# Design review: a helical minibinder on the arginine-rich face of a bacterial CENP-V/GFA domain protein

The target is a CENP-V/GFA domain-containing protein from Bacteria. The site is awkward because it mixes chemistries: several arginines spread positive charge across it, but greasy isoleucines, a tryptophan and a few acidic residues sit among them. A binder needs acids for the arginines, nonpolar surface for the greasy patches, and care near the target's own acids. Structures and outcomes here are both computed, not measured, so any effect on binding may turn out otherwise.

Target sequence: MQIDGGCHCGRITYQAQIDPDRVSICHCTDCQTLTGSPFRVTVICAAEDVRLTAGSPRRYTKLGDNGRPRHQHFCSDCGTPLFSSGEGGGDWGIRWGSIRQRDRLSPRRQIWCGSAVGWLDQITGLPGRPGD

Starting 93-residue minibinder: GNEEKKLEKMRKYLKELAEVVREEFGDEELAKRLEEIADNIEKKSWEEILKILKIVMYYYGYSAKVIDLVERILKLEGYDHEEIAEFITSAVQ

Modelled complex:
Amino acid sequence: MQIDGGCHCGRITYQAQIDPDRVSICHCTDCQTLTGSPFRVTVICAAEDVRLTAGSPRRYTKLGDNGRPRHQHFCSDCGTPLFSSGEGGGDWGIRWGSIRQRDRLSPRRQIWCGSAVGWLDQITGLPGRPGD
Amino acid sequence: GNEEKKLEKMRKYLKELAEVVREEFGDEELAKRLEEIADNIEKKSWEEILKILKIVMYYYGYSAKVIDLVERILKLEGYDHEEIAEFITSAVQ
């Protein structure tokens, strides 16, 4: 599946070739903090299948407890998170919210469920309005 | 110490994974391979454990119980949430 996406301000854009079955949710507290949301939705693809078409994201690097670095890529102008990557090649994580075709991409599995927010299964029962 | 506790948890999780594979999917051969690794855990390299986990994920990675046990095993080896996401999504059929 061919996709394209970018940051909210439009300064960074990319294209990718992805498998729509490789969509996952992570409930860990780092993912909650990094996204400002109850969980993080990621499309996993090979690094060679992602190509920047405009701009360059800023990189935030943190060493994990195991000493292996992890990189978060985001737009320095609007703050939109775009990708995550490790050292030594391998797969990249594309932030689902940055993908134009995200309505066609649903999660297929989830991890770190022990830290999932306790109200997650109550969302469909909340009062809601179509568009205001 | 800490290494002995880690090996006992690894043995436990591999035995639980063998039970899931046997009881829920009827795969006696893979269950026996998992039990052999668990019973000899102190003699097994991480590379050997990772190889069998990839096989389990290839066949049964759609099972929430399988995903949970594989996640626990990877956490014992110090994998972070991004490394686990990559493993879980890369190994499935």

The binder uses helix 4, helix 5 and the loop between them, plus its C-terminal tail. On helix 5, E82 pairs with target R40 and E83 with target R68, while H81 and I84 lie against target W112. On helix 4, E71 and K75 also meet W112. Each step below is compared with the parent, the best design so far.

## Step 1: D80→W with I88→Y

D80, in the loop before helix 5, lightly contacts target N66, R70 and W112; I88, on helix 5, rests on target R109. Replacing them with tryptophan and tyrosine is predicted to impair binding, and the parent stays. The model finds no dependable placement for the variant, so new contacts cannot be read. Two bulky aromatic rings may be hard to fit here, but the pair does not show which matters more.

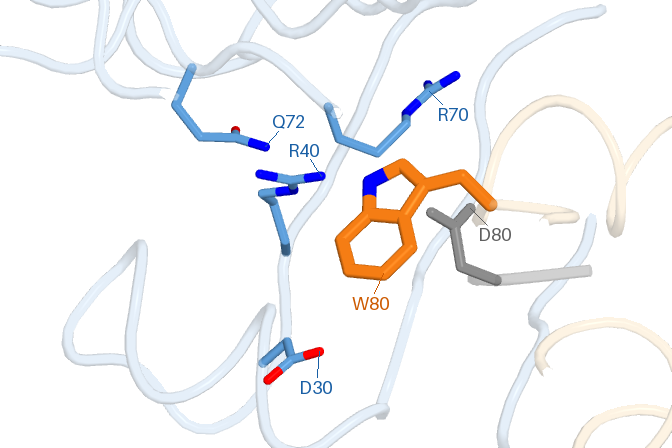
D80→W near target D30, R40, R70 and Q72, with the old side chain gray, the new one orange and the target blue. Each close-up shows one of several predicted models, with close polar atoms joined by dashes; the text counts only contacts that most of the models share.

## Step 2: K75→R with E83→K

K75 on helix 4 lies against target W112, and E83 on helix 5 forms a salt bridge with target R68 and a hydrogen bond to N66. With arginine and lysine in their places, the design is disfavored by the calculation, and the parent is kept. The variant's pose is uncertain. K83 would set positive charge against R68, a likely penalty, though the K75 replacement could contribute too.

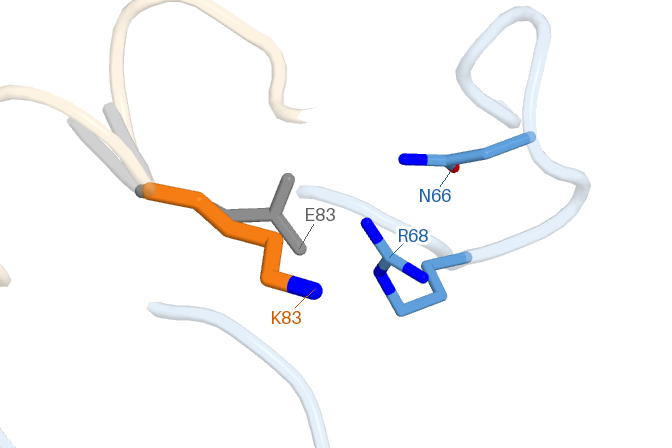
E83→K laid onto the parent's pose, beside target N66 and R68.

## Step 3: E86→R

E86, on helix 5, contacts target I44 and D91. Arginine at this position is predicted to bind worse, so the parent remains. An arginine might be expected to suit D91, but the model does not settle on a pose that shows it doing so. The reversed charge also faces a site rich in arginines, which is a possible reason for the loss.

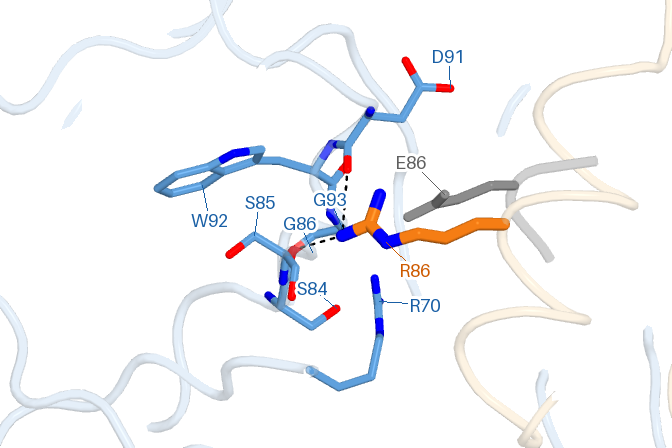
E86→R near target R70, S84, S85, G86, D91, W92 and G93.

## Step 4: I88→Y

Here the tyrosine from step 1 is tried alone. I88 offers a compact nonpolar side chain to target R109; Y88 is larger, aromatic and carries a hydroxyl. The calculation disfavors it, and the parent stands. Without a reliable pose the contacts give no explanation, but the added bulk may be poorly accommodated.

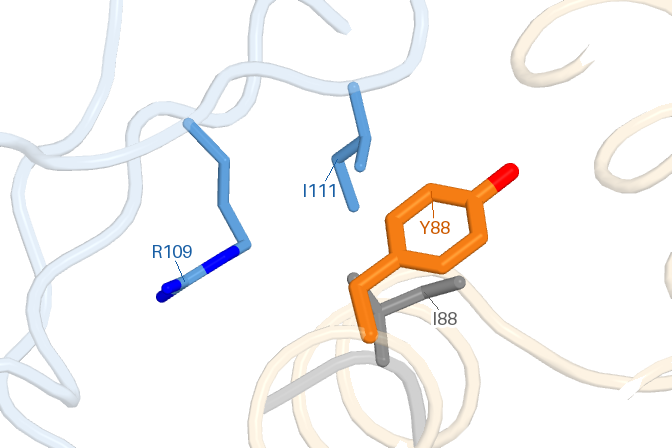
I88→Y beside target R109 and I111.

## Step 5: T89→N

T89 sits near the end of helix 5, where its backbone hydrogen-bonds to target R22 and its side chain touches I44. Asparagine is predicted to improve binding by a large margin, and N89 is carried forward. The backbone bond and the I44 contact survive, while N89 adds packing on R22 and hydrogen bonds to S24 and R109. The polar amide probably suits this mixed, largely polar pocket better than threonine does.

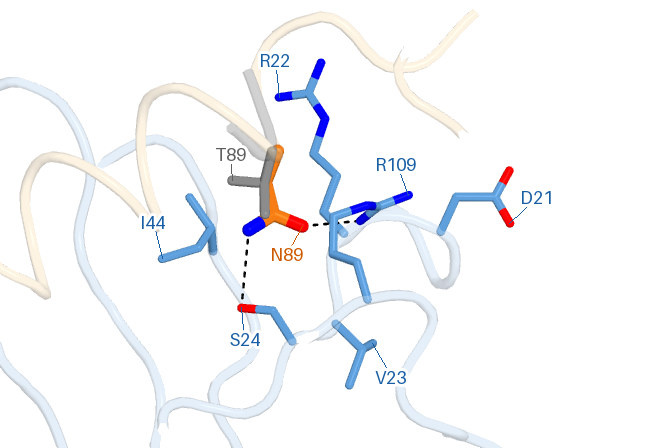
T89→N among target D21, R22, V23, S24, I44 and R109.

## Step 6: I67→V with I88→Q

I67 on helix 4 and I88 on helix 5 both pack on target R109. Valine at 67 and glutamine at 88 together are predicted to impair binding severely, so the parent with N89 is retained. The new pose is unreliable. Both replacements reduce nonpolar surface near R109, which may be costly, but their separate effects are unknown.

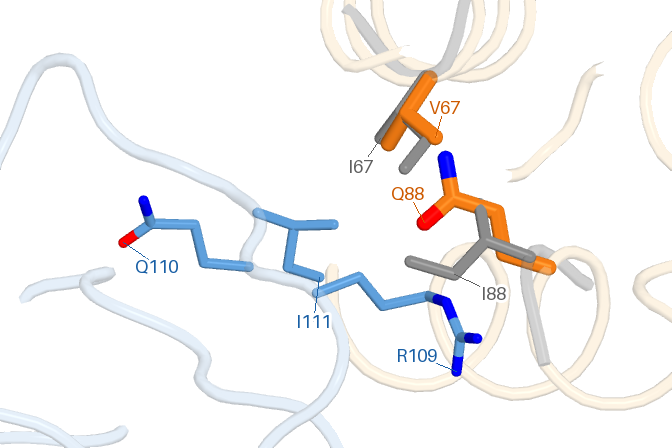
I67→V and I88→Q laid onto the parent's pose, near target R109, Q110 and I111.

## Step 7: I84→V with S90→Q

I84, on helix 5, packs on target I111 and W112; S90, further along, only grazes R22. The replacements, valine and glutamine, are predicted to bind better, and both are carried forward. V84 keeps both nonpolar contacts. Q90 gains hydrogen bonds to R22 and D91 and packs on D91, while E71 now also reaches W112. The longer polar side chain at 90 plausibly helps, though the step does not separate it from V84.

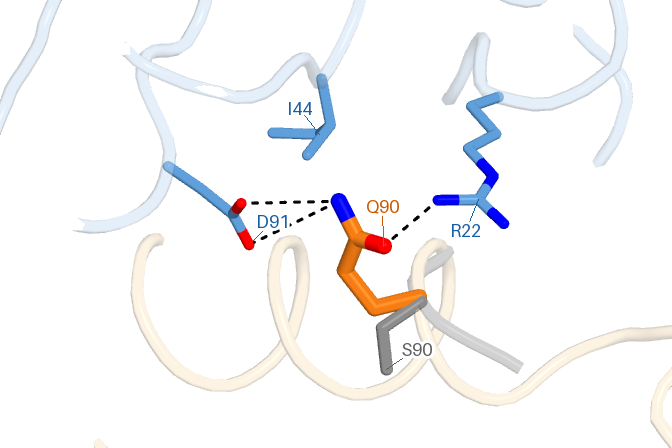
S90→Q beside target R22, I44 and D91.

## Step 8: E83→Q with A85→R

E83 still faces target R68 and N66, and A85 on helix 5 makes light contact with S24, I44 and I111. Glutamine and arginine here are strongly disfavored by the calculation; the parent is unchanged. No trustworthy pose emerges. Q83 gives up the negative charge that answers R68, and R85 brings a long, charged chain to a spot held by a tiny one. Either could hurt.

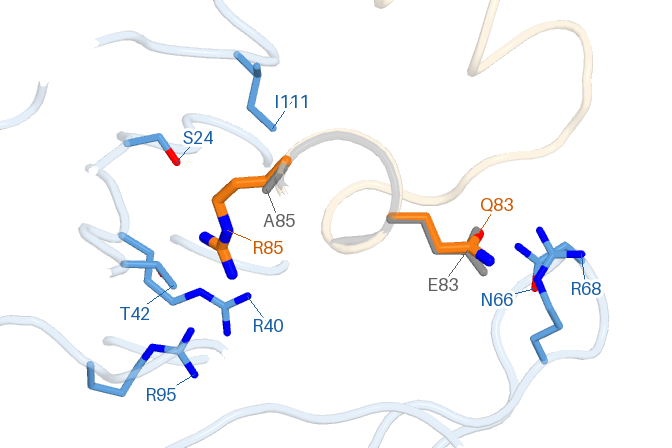
E83→Q and A85→R laid onto the parent's pose, near target S24, R40, T42, N66, R68, R95 and I111.

## Step 9: Y62→D with E82→D

Y62 lies in a loop with no steady target contact, while E82 on helix 5 bridges to target R40 and R70 and hydrogen-bonds to Q72 and S84. With aspartate at both positions, the design is predicted to bind better, and both replacements join the parent. D82 keeps the two salt bridges and the Q72 bond but loses S84; D62 comes only lightly near R109. Nearby, D80 now packs on R70, and H81 on D30 and C31. Retained negative charge at 82 fits the arginines, but the gain cannot be assigned to either aspartate.

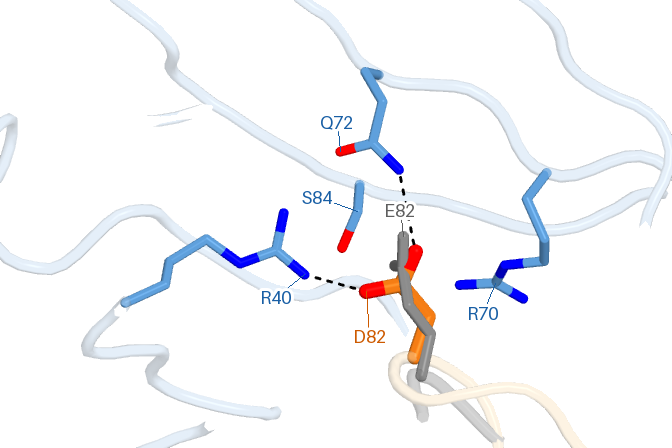
E82→D facing target R40, R70, Q72 and S84.

## Step 10: A91→P

A91, at the end of helix 5, has no steady target contact. Proline there is predicted to impair binding, and the parent stays as it was. P91 does pack on R22, and D62 gains a salt bridge with R109, but H81 loses D30 and Q90 loses I44. Proline is generally a poor fit within a helix, so a disturbed helix end is a reasonable suspicion.

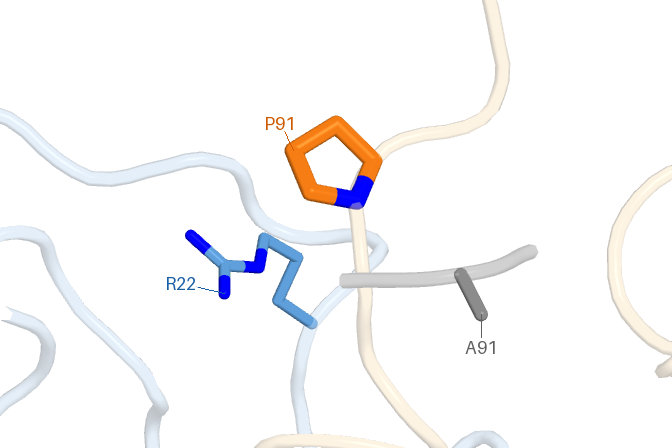
A91→P beside target R22, with the old side chain laid onto the new pose.

## Step 11: I49→V with I88→V

I49 is on helix 3, away from the target; I88 packs on R109. Changing both to valine is disfavored by the calculation, leaving the parent in place. V88 still packs on R109, and D62 gains a salt bridge there. Against that, H81 loses D30, Q90 loses I44, and V92's backbone loses its hydrogen bond to R22. Valine's smaller size may weaken the fit, but I49→V is a confounder.

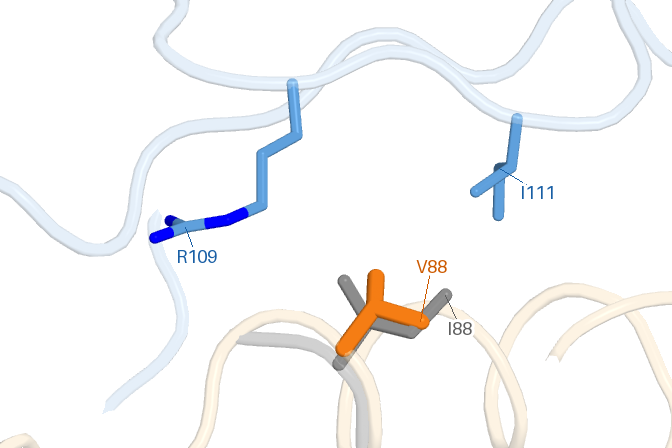
I88→V near target R109 and I111.

## Step 12: M10→I with Q90→A

M10, on helix 1, makes no steady target contact; Q90 packs on I44 and D91 and hydrogen-bonds to D91. Isoleucine and alanine are together predicted to bind worse, so Q90 and M10 remain. A90 only skims R22 and D91, and V92 loses its packing on R22. Losing a polar side chain that reaches D91 is the likelier cause, though M10→I may play a part.

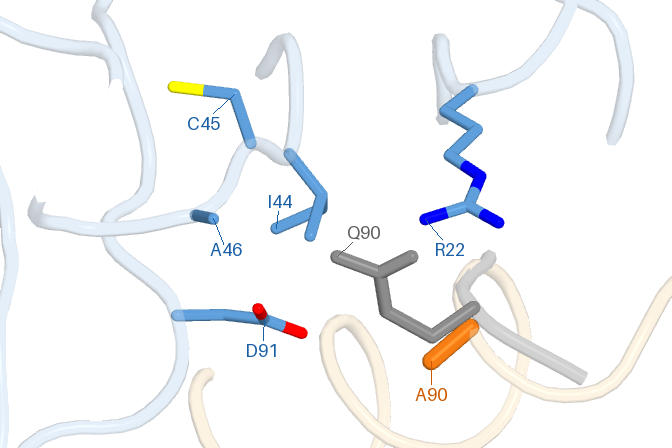
Q90→A among target R22, I44, C45, A46 and D91.

## Step 13: L50→E with I88→V

L50, on helix 3, does not steadily touch the target, and neither does E50. Paired with valine at 88, it is predicted to impair binding, and the parent holds. V88 keeps just a faint contact with R109 and I111, while Q90 loses I44 and D91. D62 and I67 gain contacts with R109, evidently without compensating. The smaller V88 may matter, as may the charge placed at 50.

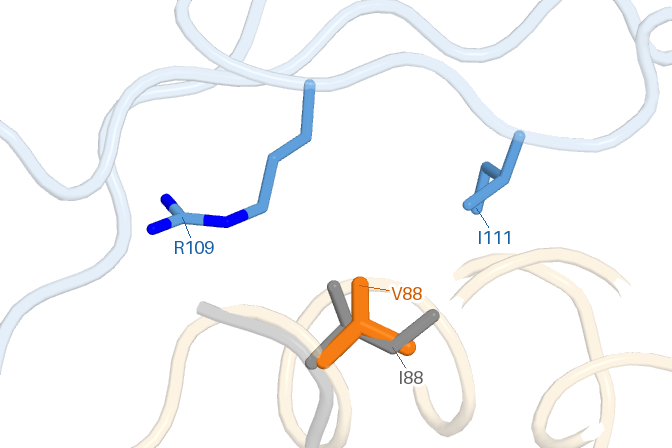
I88→V beside target R109 and I111, in the design that also carries E50.

## Step 14: K75→M with E86→D

K75 packs on target W112. E86 now bridges to R70 and packs on I44 and D91, despite sharing D91's negative charge. Methionine and aspartate in their places are predicted to bind far worse, and the parent is kept. The pose is not dependable. D86 keeps the charge but is shorter, so it may reach R70 less well; the K75 replacement is an equally open explanation.

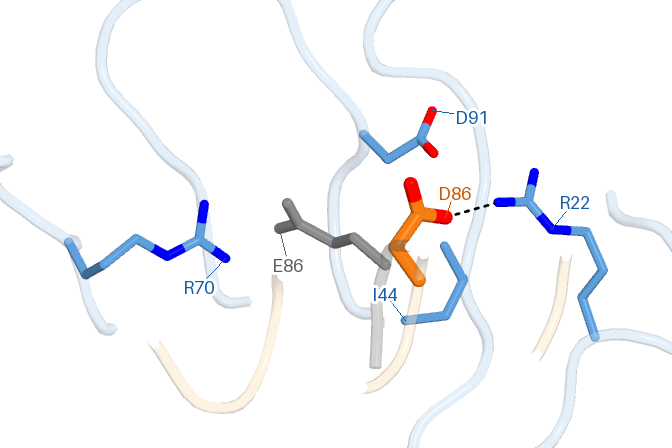
E86→D near target R22, I44, R70 and D91.

## Step 15: A85→D with I88→V

A85 lightly touches S24, I44 and I111, and I88 packs on R109. Aspartate and valine are together disfavored by the calculation, so neither enters the parent. On paper D85 looks attractive: it hydrogen-bonds to S24, bridges to R40 and packs on I44 and I111. V88 keeps R109, but H81 loses D30, Q90 loses I44, and V92's backbone loses R22. The contacts alone do not settle why the balance is unfavorable.

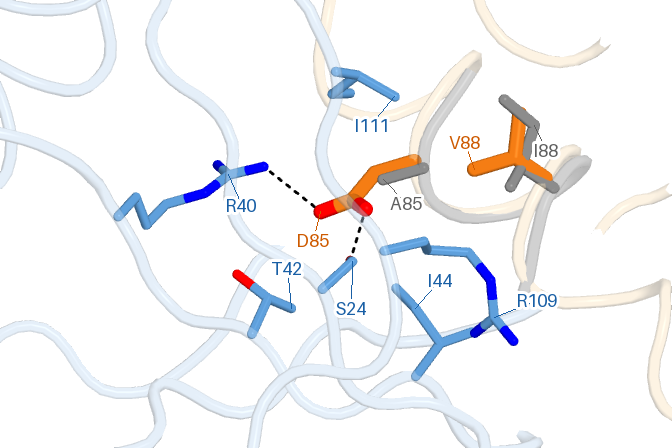
A85→D and I88→V near target S24, R40, T42, I44, R109 and I111.

## Step 16: E71→P

E71, on helix 4, packs on I111 and W112, and its side chain hydrogen-bonds to W112's backbone. Proline is predicted to impair binding severely, and E71 stays. P71 still packs on W112 but cannot replace that side-chain hydrogen bond. H81 also loses C26 and W112, and V84 loses W112, outweighing new contacts from I67, D80 and I88. Loss of the polar group, perhaps with strain in the helix, is a plausible reason.

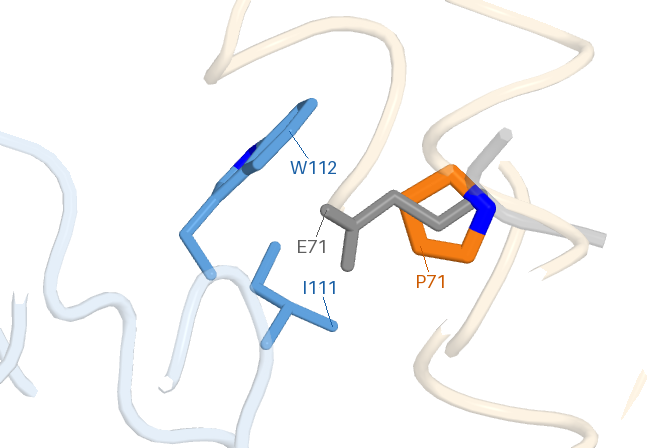
E71→P beside target I111 and W112.

## The resulting design

The best design is the parent from step 9, carrying Y62→D, E82→D, I84→V, T89→N and S90→Q. It is predicted to bind far better than the starting design.

Final design: GNEEKKLEKMRKYLKELAEVVREEFGDEELAKRLEEIADNIEKKSWEEILKILKIVMYYYGDSAKVIDLVERILKLEGYDHDEVAEFINQAVQ

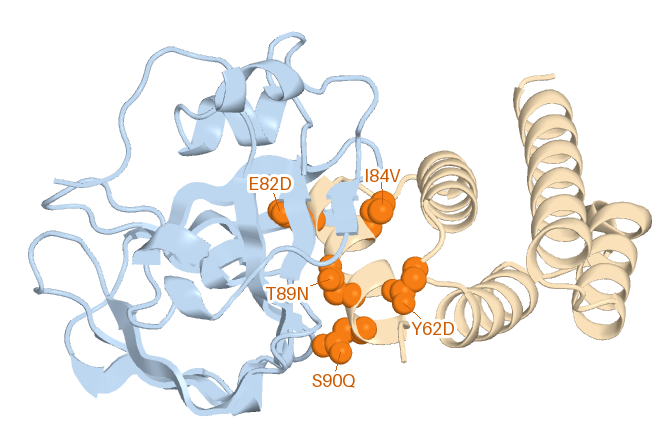
The whole complex, with the target pale blue, the binder pale orange and the side chains that differ from the start shown as orange spheres.

## What this target wants from a binder

The predictions favor negative charge on the binder facing the target's arginines. Position 82 works with glutamate or aspartate against R40 and R70. Position 83 is best left as glutamate near R68: lysine and glutamine both accompany losses, though each came with a second replacement. Position 86 also favors glutamate; arginine alone does worse, and aspartate fails in company with K75→M.

Near the end of helix 5, polar side chains do well. Asparagine at 89 has the clearest support, since it was tested alone and reaches S24 and R109. Glutamine at 90, touching I44 and D91, is supported by a gain when it arrives and a loss when it is removed, both in paired steps.

Nonpolar surface still matters. Isoleucine or valine at 84 can cover I111 and W112. At 88, isoleucine remains the preferred choice against R109: tyrosine does worse alone, while glutamine and valine appear only in losing pairs. Position 85 is best kept small, with the same caution about pairs. On helix 4, E71 should keep its bond to W112's backbone, and K75 has no better substitute so far.

Avoid proline at 71 and 91, positive charge opposite R68, and bulk at 88. Above all, a new contact is not proof of a better predicted binder: D85 gains several, and its design still falls behind.